A binder for this site on the SAP domain-containing protein from Clostridium thermobutyricum had to cope with chemically mixed terrain. Lysines, arginines and glutamates lay among small hydrophobic patches, and loops between the helices exposed backbone groups that could form hydrogen bonds. The structures and outcomes described here all came from computation, so they are predictions that no experiment has verified.

Target sequence: MEQLIVRENNIRDLLDELNKYKGIVPTGDKQDLKNERAKLNKLNKSVKVLEQAEIKKIKDKYIDIYEKVKEVKAPIENLIFNIEEKEKKEKVDKIQKYIRENYESIEHRITIQLDYLKSAMSMKKIKEYIDLQVKNIKEREEKLSHIYQTDLRITGDIEKLNLLKEFLVNNNIKFKDFGMKEIEE

Starting minibinder, 65 residues: SDEDDAEIAFAKLQLVILKNILRILERRGGGDSDRELLLKPEIERLERWIERKKEKLERRRRRRR

Co-folded model of the target and the binder:
Amino acid sequence: MEQLIVRENNIRDLLDELNKYKGIVPTGDKQDLKNERAKLNKLNKSVKVLEQAEIKKIKDKYIDIYEKVKEVKAPIENLIFNIEEKEKKEKVDKIQKYIRENYESIEHRITIQLDYLKSAMSMKKIKEYIDLQVKNIKEREEKLSHIYQTDLRITGDIEKLNLLKEFLVNNNIKFKDFGMKEIEE
Amino acid sequence: SDEDDAEIAFAKLQLVILKNILRILERRGGGDSDRELLLKPEIERLERWIERKKEKLERRRRRRR
């Protein structure tokens, strides 16, 4: 392996030289084996340097084109961004109109979600989501406006009855305690 | 009524919070343009509701004195 220069035109010769070792079991003392490994590592390094140099030559042939494409793309990307922002604004305006026309009295409680701005999200779907928000708002108000009262006679050990009272207090359930009475079974 | 006044006061607090968030987003230079786009209409809806509520309450007070 006295070839100091690894070039494209001698790669076949290098492969032919390396193929002479195919099927041969390595022999020698530890130092001999280390020396042969070092020679192969140096060859591998030289081939890598050649590979990187050829890659660079290929890249350099086209770099001016890639840079020019980038320059031409920049104003197009800006125009697309501006068009998309305009479309989002128009969509928000349509949503605001829908809310004002259908839900003016509670418009302040309706949220326009970020997901509604996605181009894949249709106005039909957005209207359905807003209708669902309104339905949920009205259902919560209806539940909160209904207060129920009942009378219970509860029998159990005093420890469990005290736990029940604690549960009622912790959940803001008003109750009247008419007293505990010890009873016989 | 006292409940109407409290509702208006709460809505005004929400408005202050939303306007402060908008100022923060505008100061950052528009890195979150979608949120800014939605926040302005939200502020407008809340402002409109507050004005309608105030007008309704003012009409009630004139009739009931």

The binder initially engaged through its second helix. Its Leu37 and Leu38 covered a patch including target Val92, Ile112, Leu114 and Leu117, while its Arg45, Arg48, Trp49 and Arg52 faced the region from target Gln96 to Ile112. This design was the first reference, and only a variant that improved on the reference replaced it.

Under Ser33Asn + Trp49Tyr, the predicted affinity fell sharply. Both positions lay in the second helix, where Ser33 had only grazed target Glu85 and Trp49 had rested against target His108. The variant could not be placed reliably on the target. A smaller ring at 49 may have covered the histidine less well, but the two substitutions could not be judged separately, and neither was kept.

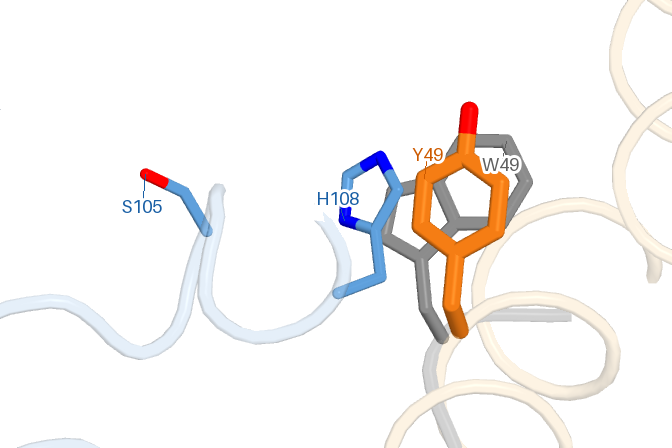
Trp49Tyr beside target Ser105 and His108, with the old side chain in gray, the new one in orange and target residues in blue. Throughout, dashed lines are the polar contacts of just the one model drawn; the text counts only contacts that most of the models share.

Once Arg48His was introduced, the design became a tighter binder in the model. Arg48 had formed a salt bridge with target Glu107, but had also sat near the like charge of target Arg100. The histidine lay against target Arg100, Glu104 and Glu107 and hydrogen-bonded to Glu107. Binder Glu44 gained a salt bridge to Arg100 and a hydrogen bond to target Gln96, although binder Pro41 and Arg52 gave up some contacts. A largely neutral, polar ring probably suited a spot flanked by both charges. This variant became the reference.

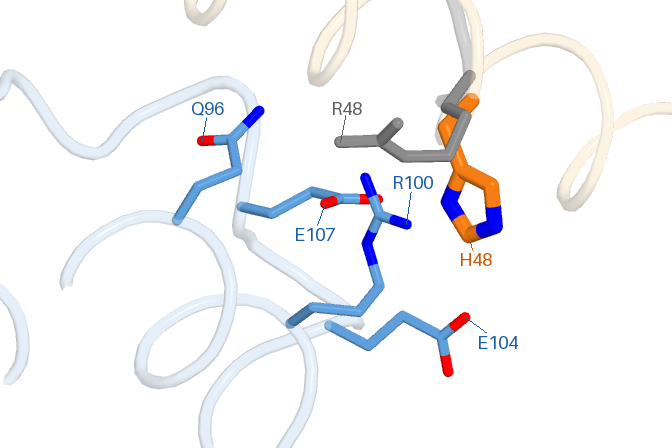
Arg48His with target Gln96, Arg100, Glu104 and Glu107.

The Trp49Phe mutant was expected to bind far less avidly than the reference. The tryptophan had been hydrogen-bonding to the backbone of target Ser105 as well as touching His108. Phenylalanine has no ring NH to donate, which may have mattered in this background, but no dependable bound structure emerged to check that. Trp49 stayed.

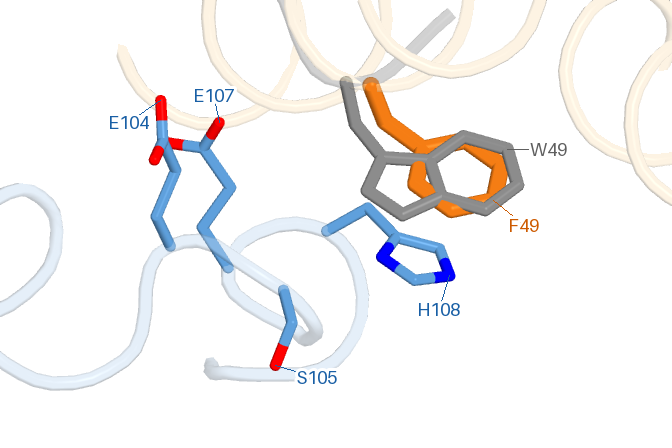
Trp49Phe with target Glu104, Ser105, Glu107 and His108.

It seemed from the model that the Leu38Ile variant bound much less strongly than the reference. Leu38 had nestled among target Ile112, Leu114 and Leu117, and the isoleucine version found no convincing pose. Isoleucine is just as greasy but branches closer to the backbone, so I would infer that this patch was sensitive to shape. The leucine was retained.

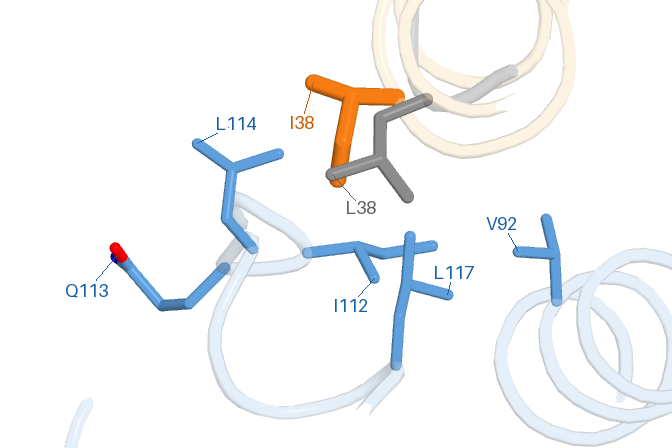
Leu38Ile with target Val92, Ile112, Gln113, Leu114 and Leu117.

Under Leu46Thr, the computed affinity moved upward. Leu46, in the second helix, had leaned on target His108, whereas the threonine only brushed it. Meanwhile Gln14, on the binder's first helix, gained a hydrogen bond to the His108 backbone. The smaller side chain may have let the loop settle closer to that helix. Thr46 was carried forward.

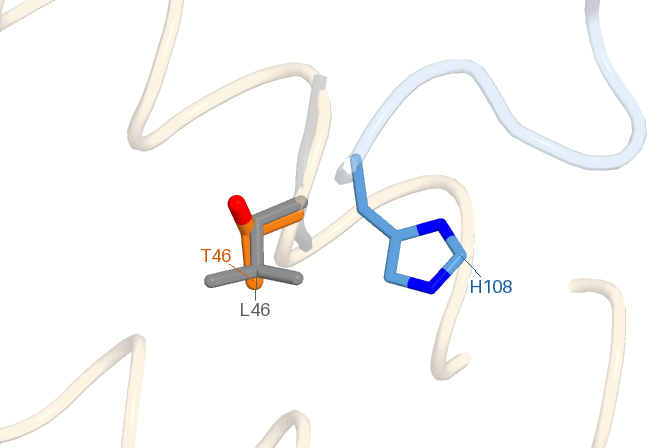
Leu46Thr next to target His108.

Once Asp2Ala + Ser33Ala was introduced, the design was predicted to be a far weaker binder, with no trustworthy binding mode. Asp2, at the start of the first helix, had made no lasting target contact, and Ser33 had hardly reached target Glu85. Those contacts did not explain the loss. Serine often stabilizes the start of a helix, so a structural role was conceivable. The pair was discarded.

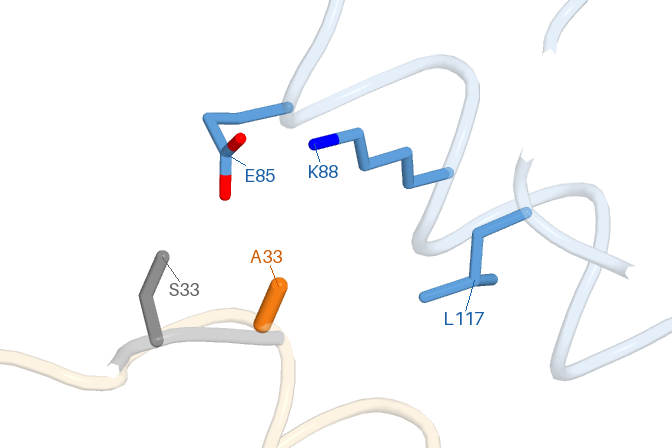
Ser33Ala with target Glu85, Lys88 and Leu117.

The Glu44Leu + Arg45Pro mutant was modelled as binding much less avidly than the reference. Glu44 had bonded to target Gln96 and Arg100. Arg45 had stretched across target Gln96, Ile99, Glu107 and Ile112, hydrogen-bonding to Gln96 and to the backbone of Glu107 and Ile110. Neither replacement side chain could supply such bonds, and a mid-helix proline risks a kink, so either could have contributed. No credible complex formed, and the reference stood.

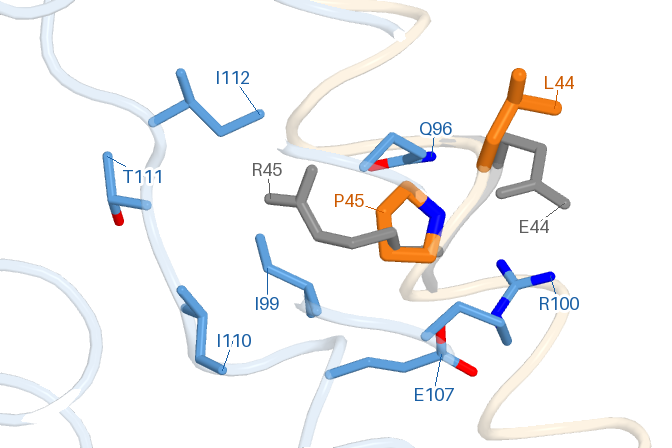
Glu44Leu + Arg45Pro with target Gln96, Ile99, Arg100, Glu107, Ile110, Thr111 and Ile112.

It appeared that Trp49Phe, now tried with Thr46 in place, again gave far weaker predicted binding. In this reference the indole touched target Ser105 and His108 and still bonded to the Ser105 backbone. The phenylalanine version again lacked a reliable pose, perhaps for want of that bond, and was dropped.

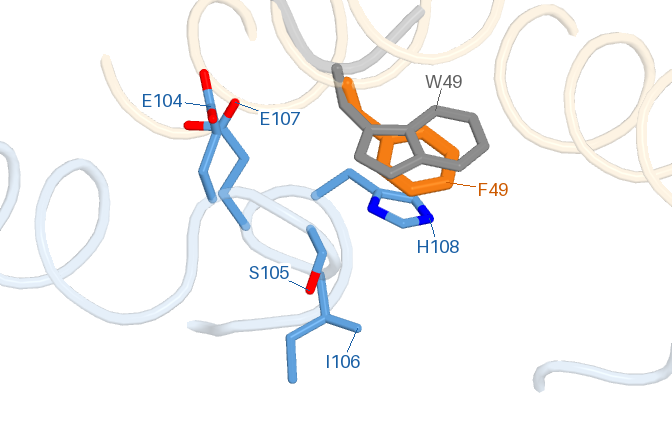
Trp49Phe with target Glu104, Ser105, Ile106, Glu107 and His108.

Under Gln14Lys, the predicted affinity hardly moved. Like the glutamine, the lysine reached from the first helix to hydrogen-bond with the target His108 backbone and lie against target Val169. Binder Glu7 also picked up a hydrogen bond to His108, and Trp49 a contact with target Glu107. One long hydrogen-bond donor apparently served as well as another, so Gln14 remained.

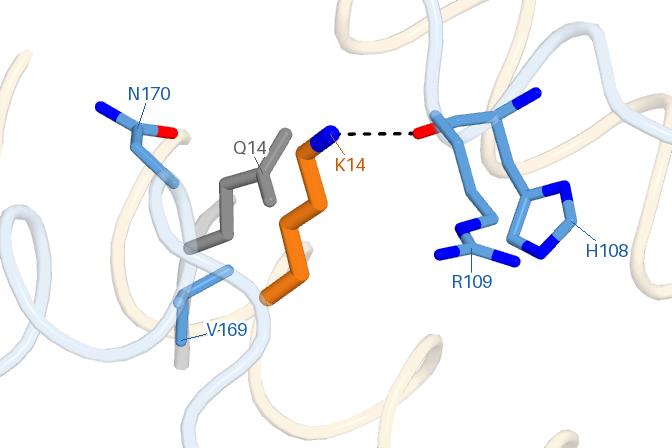
Gln14Lys with target His108, Arg109, Val169 and Asn170.

Once Gln14Asn + Leu37Glu was introduced, the design became a much weaker binder by prediction and could not be positioned with confidence. The shorter asparagine may have fallen short of the His108 backbone. Leu37 had lain against target Lys88, Lys89, Val92 and Leu117. Nearby lysines might seem to invite a glutamate, but their stems are hydrocarbon, and a carboxylate would be costly to bury beside valine and leucine. The blame could not be divided, and both were rejected.

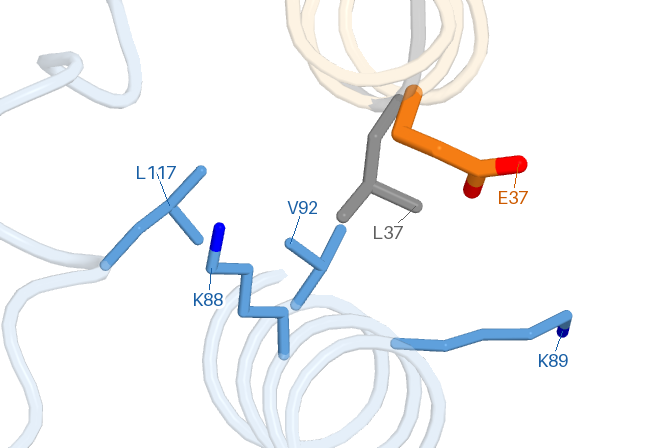
Leu37Glu with target Lys88, Lys89, Val92 and Leu117.

The Asp2Pro mutant was expected to bind about as well as the reference. Neither residue made steady contact with the target, and proline is usually comfortable at the start of a helix. Asp2 was kept, although its charge looked dispensable. That cast some suspicion on Ser33Ala in the earlier pair, without proving anything.

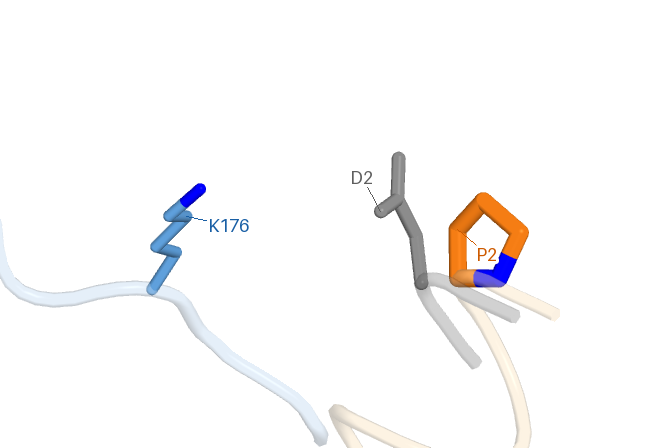
Asp2Pro with target Lys176.

It seemed that the Leu38Asn variant bound far less strongly in the model, yielding no dependable pose. The substitution put a polar amide where leucine had met target Ile112, Leu114 and Leu117. Together with the isoleucine result, this suggested that the patch needed both the hydrophobicity and the shape of leucine, which stayed.

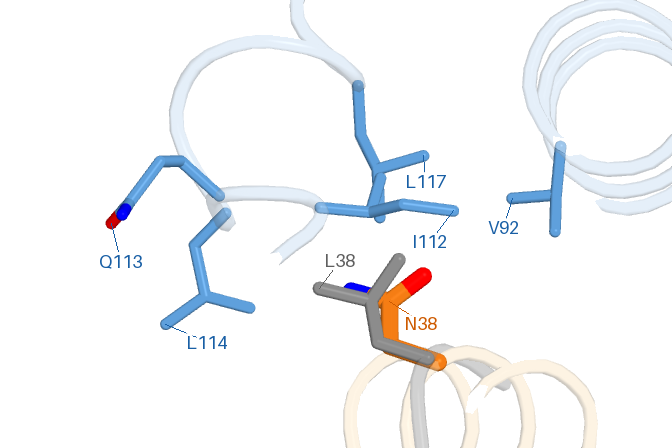
Leu38Asn with target Val92, Ile112, Gln113, Leu114 and Leu117.

Under Ala6Val + Leu37Ile, the computed affinity stayed about level. Position 6, in the first helix, had no steady target contact either way. Ile37 kept the contacts with target Lys88, Lys89 and Val92 but lost Leu117, while binder Trp49 gained target Glu107. Position 37 therefore appeared less particular about branching than position 38. The reference was unchanged.

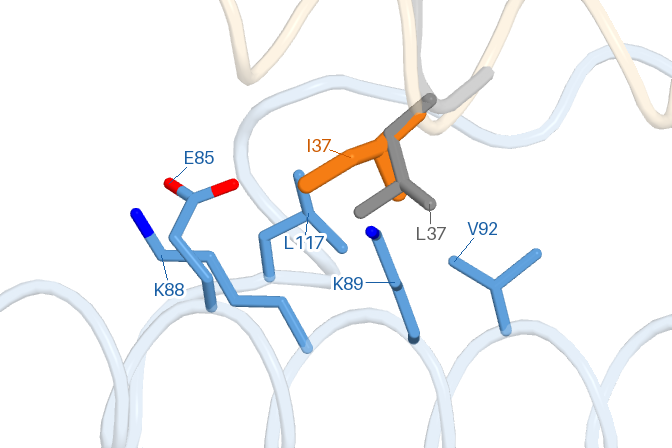
Leu37Ile with target Glu85, Lys88, Lys89, Val92 and Leu117.

Once Pro41Ala + Glu42His was introduced, the binder was predicted to hold more tightly. Pro41 had touched target Val92 and made a backbone hydrogen bond to Gln96. Alanine kept that bond and rested on Gln96 instead. Glu42 had lacked a steady partner, whereas His42 bonded to the target His108 backbone as binder Gln14 let go of it. Binder Ile17 also reached target Phe175, and Trp49 touched Glu107. A more regular second helix, the new bond, or both could have accounted for the gain. The pair entered the reference.

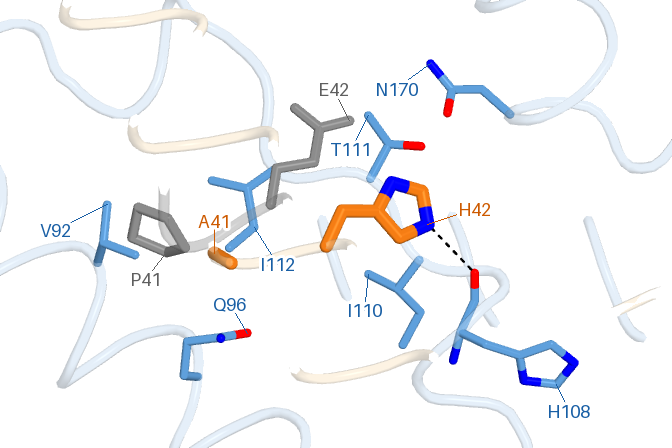
Pro41Ala + Glu42His with target Val92, Gln96, His108, Ile110, Thr111, Ile112 and Asn170.

The Ile21Glu + Trp49Phe mutant was computed to bind roughly as avidly as the reference. Ile21, in the first helix, had touched target Glu166, but the glutamate found no lasting partner. Binder Phe10, Ile17 and Arg28 also lost their contacts with target Lys174, Phe175 and Glu159, respectively. Phe49 stayed against target Ser105 and His108, without the backbone bond or the Glu107 contact. The indole was thus not always essential. Perhaps the changes at 41 and 42 had steadied the interface, though an effect of Glu21 could not be excluded. Neither substitution was adopted.

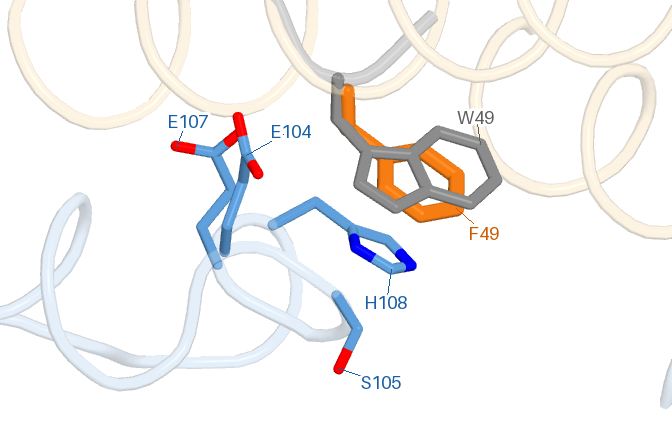
Trp49Phe with target Glu104, Ser105, Glu107 and His108.

It appeared that the Ile24Ser + Arg45Tyr variant had a much lower predicted affinity than the reference. Ser24, in the first helix, hydrogen-bonded to target Asn162, which isoleucine had only skimmed. Tyr45 fitted against the target loop and kept the bond to the Ile110 backbone, but lost arginine's bonds to Gln96 and the Glu107 backbone, along with the Ile99 contact. Binder Ala41 lost its bond to Gln96 and Glu44 its salt bridge to Arg100. New contacts elsewhere, including a salt bridge from binder Glu7 to target Arg109, did not compensate, and binder Asp32 came near the like-charged target Glu159. The disrupted network around position 45 was the likelier cause, though it was not tested alone. The pair was not kept.

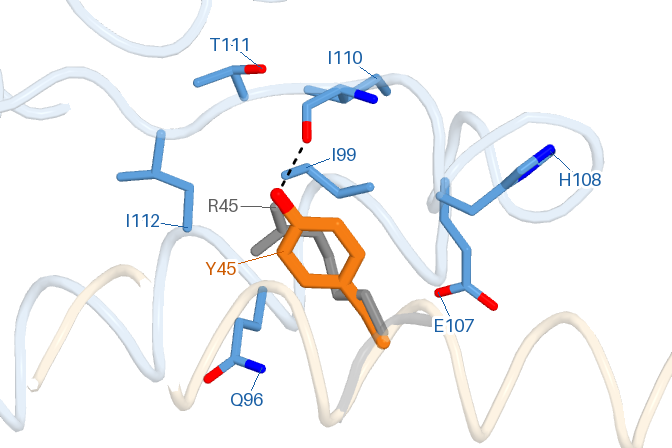
Arg45Tyr with target Gln96, Ile99, Glu107, His108, Ile110, Thr111 and Ile112.

The best design overall carried Pro41Ala + Glu42His + Leu46Thr + Arg48His. It had a confidently modelled interface and was predicted to bind far better than the starting design.

Final sequence: SDEDDAEIAFAKLQLVILKNILRILERRGGGDSDRELLLKAHIERTEHWIERKKEKLERRRRRRR

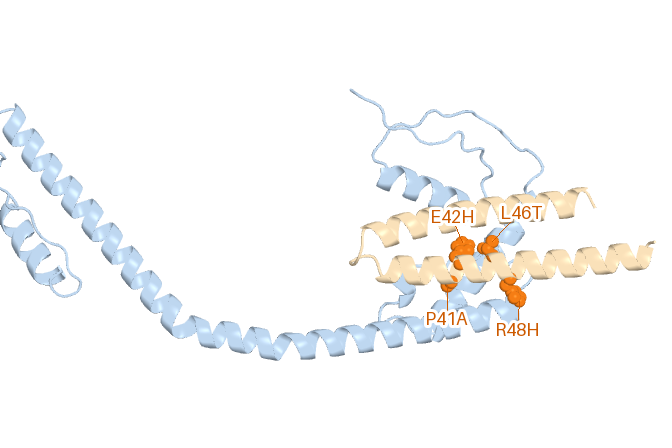
The final complex, with the target in pale blue, the binder in pale orange and side chains that differ from the start as orange spheres.

For this target, the predictions favored an interface carried by the binder's second helix, with the first adding contacts from target Glu159 to Phe175. They favored leucine specifically at binder position 38, an aliphatic residue at 37, and Arg45 with Glu44 to bond to target Gln96, Arg100 and the loop backbone. Histidine suited the mixed charges around position 48, threonine beat leucine at 46, and Ala41 and His42 helped as a pair. Tryptophan was the safest choice at 49, since phenylalanine was tolerated in only one background. The clearest things to avoid were β-branching or polarity at 38. On the weaker evidence of paired substitutions, the predictions also argued against a charge at 37, a shortened donor at 14, and replacing Ser33 or Arg45.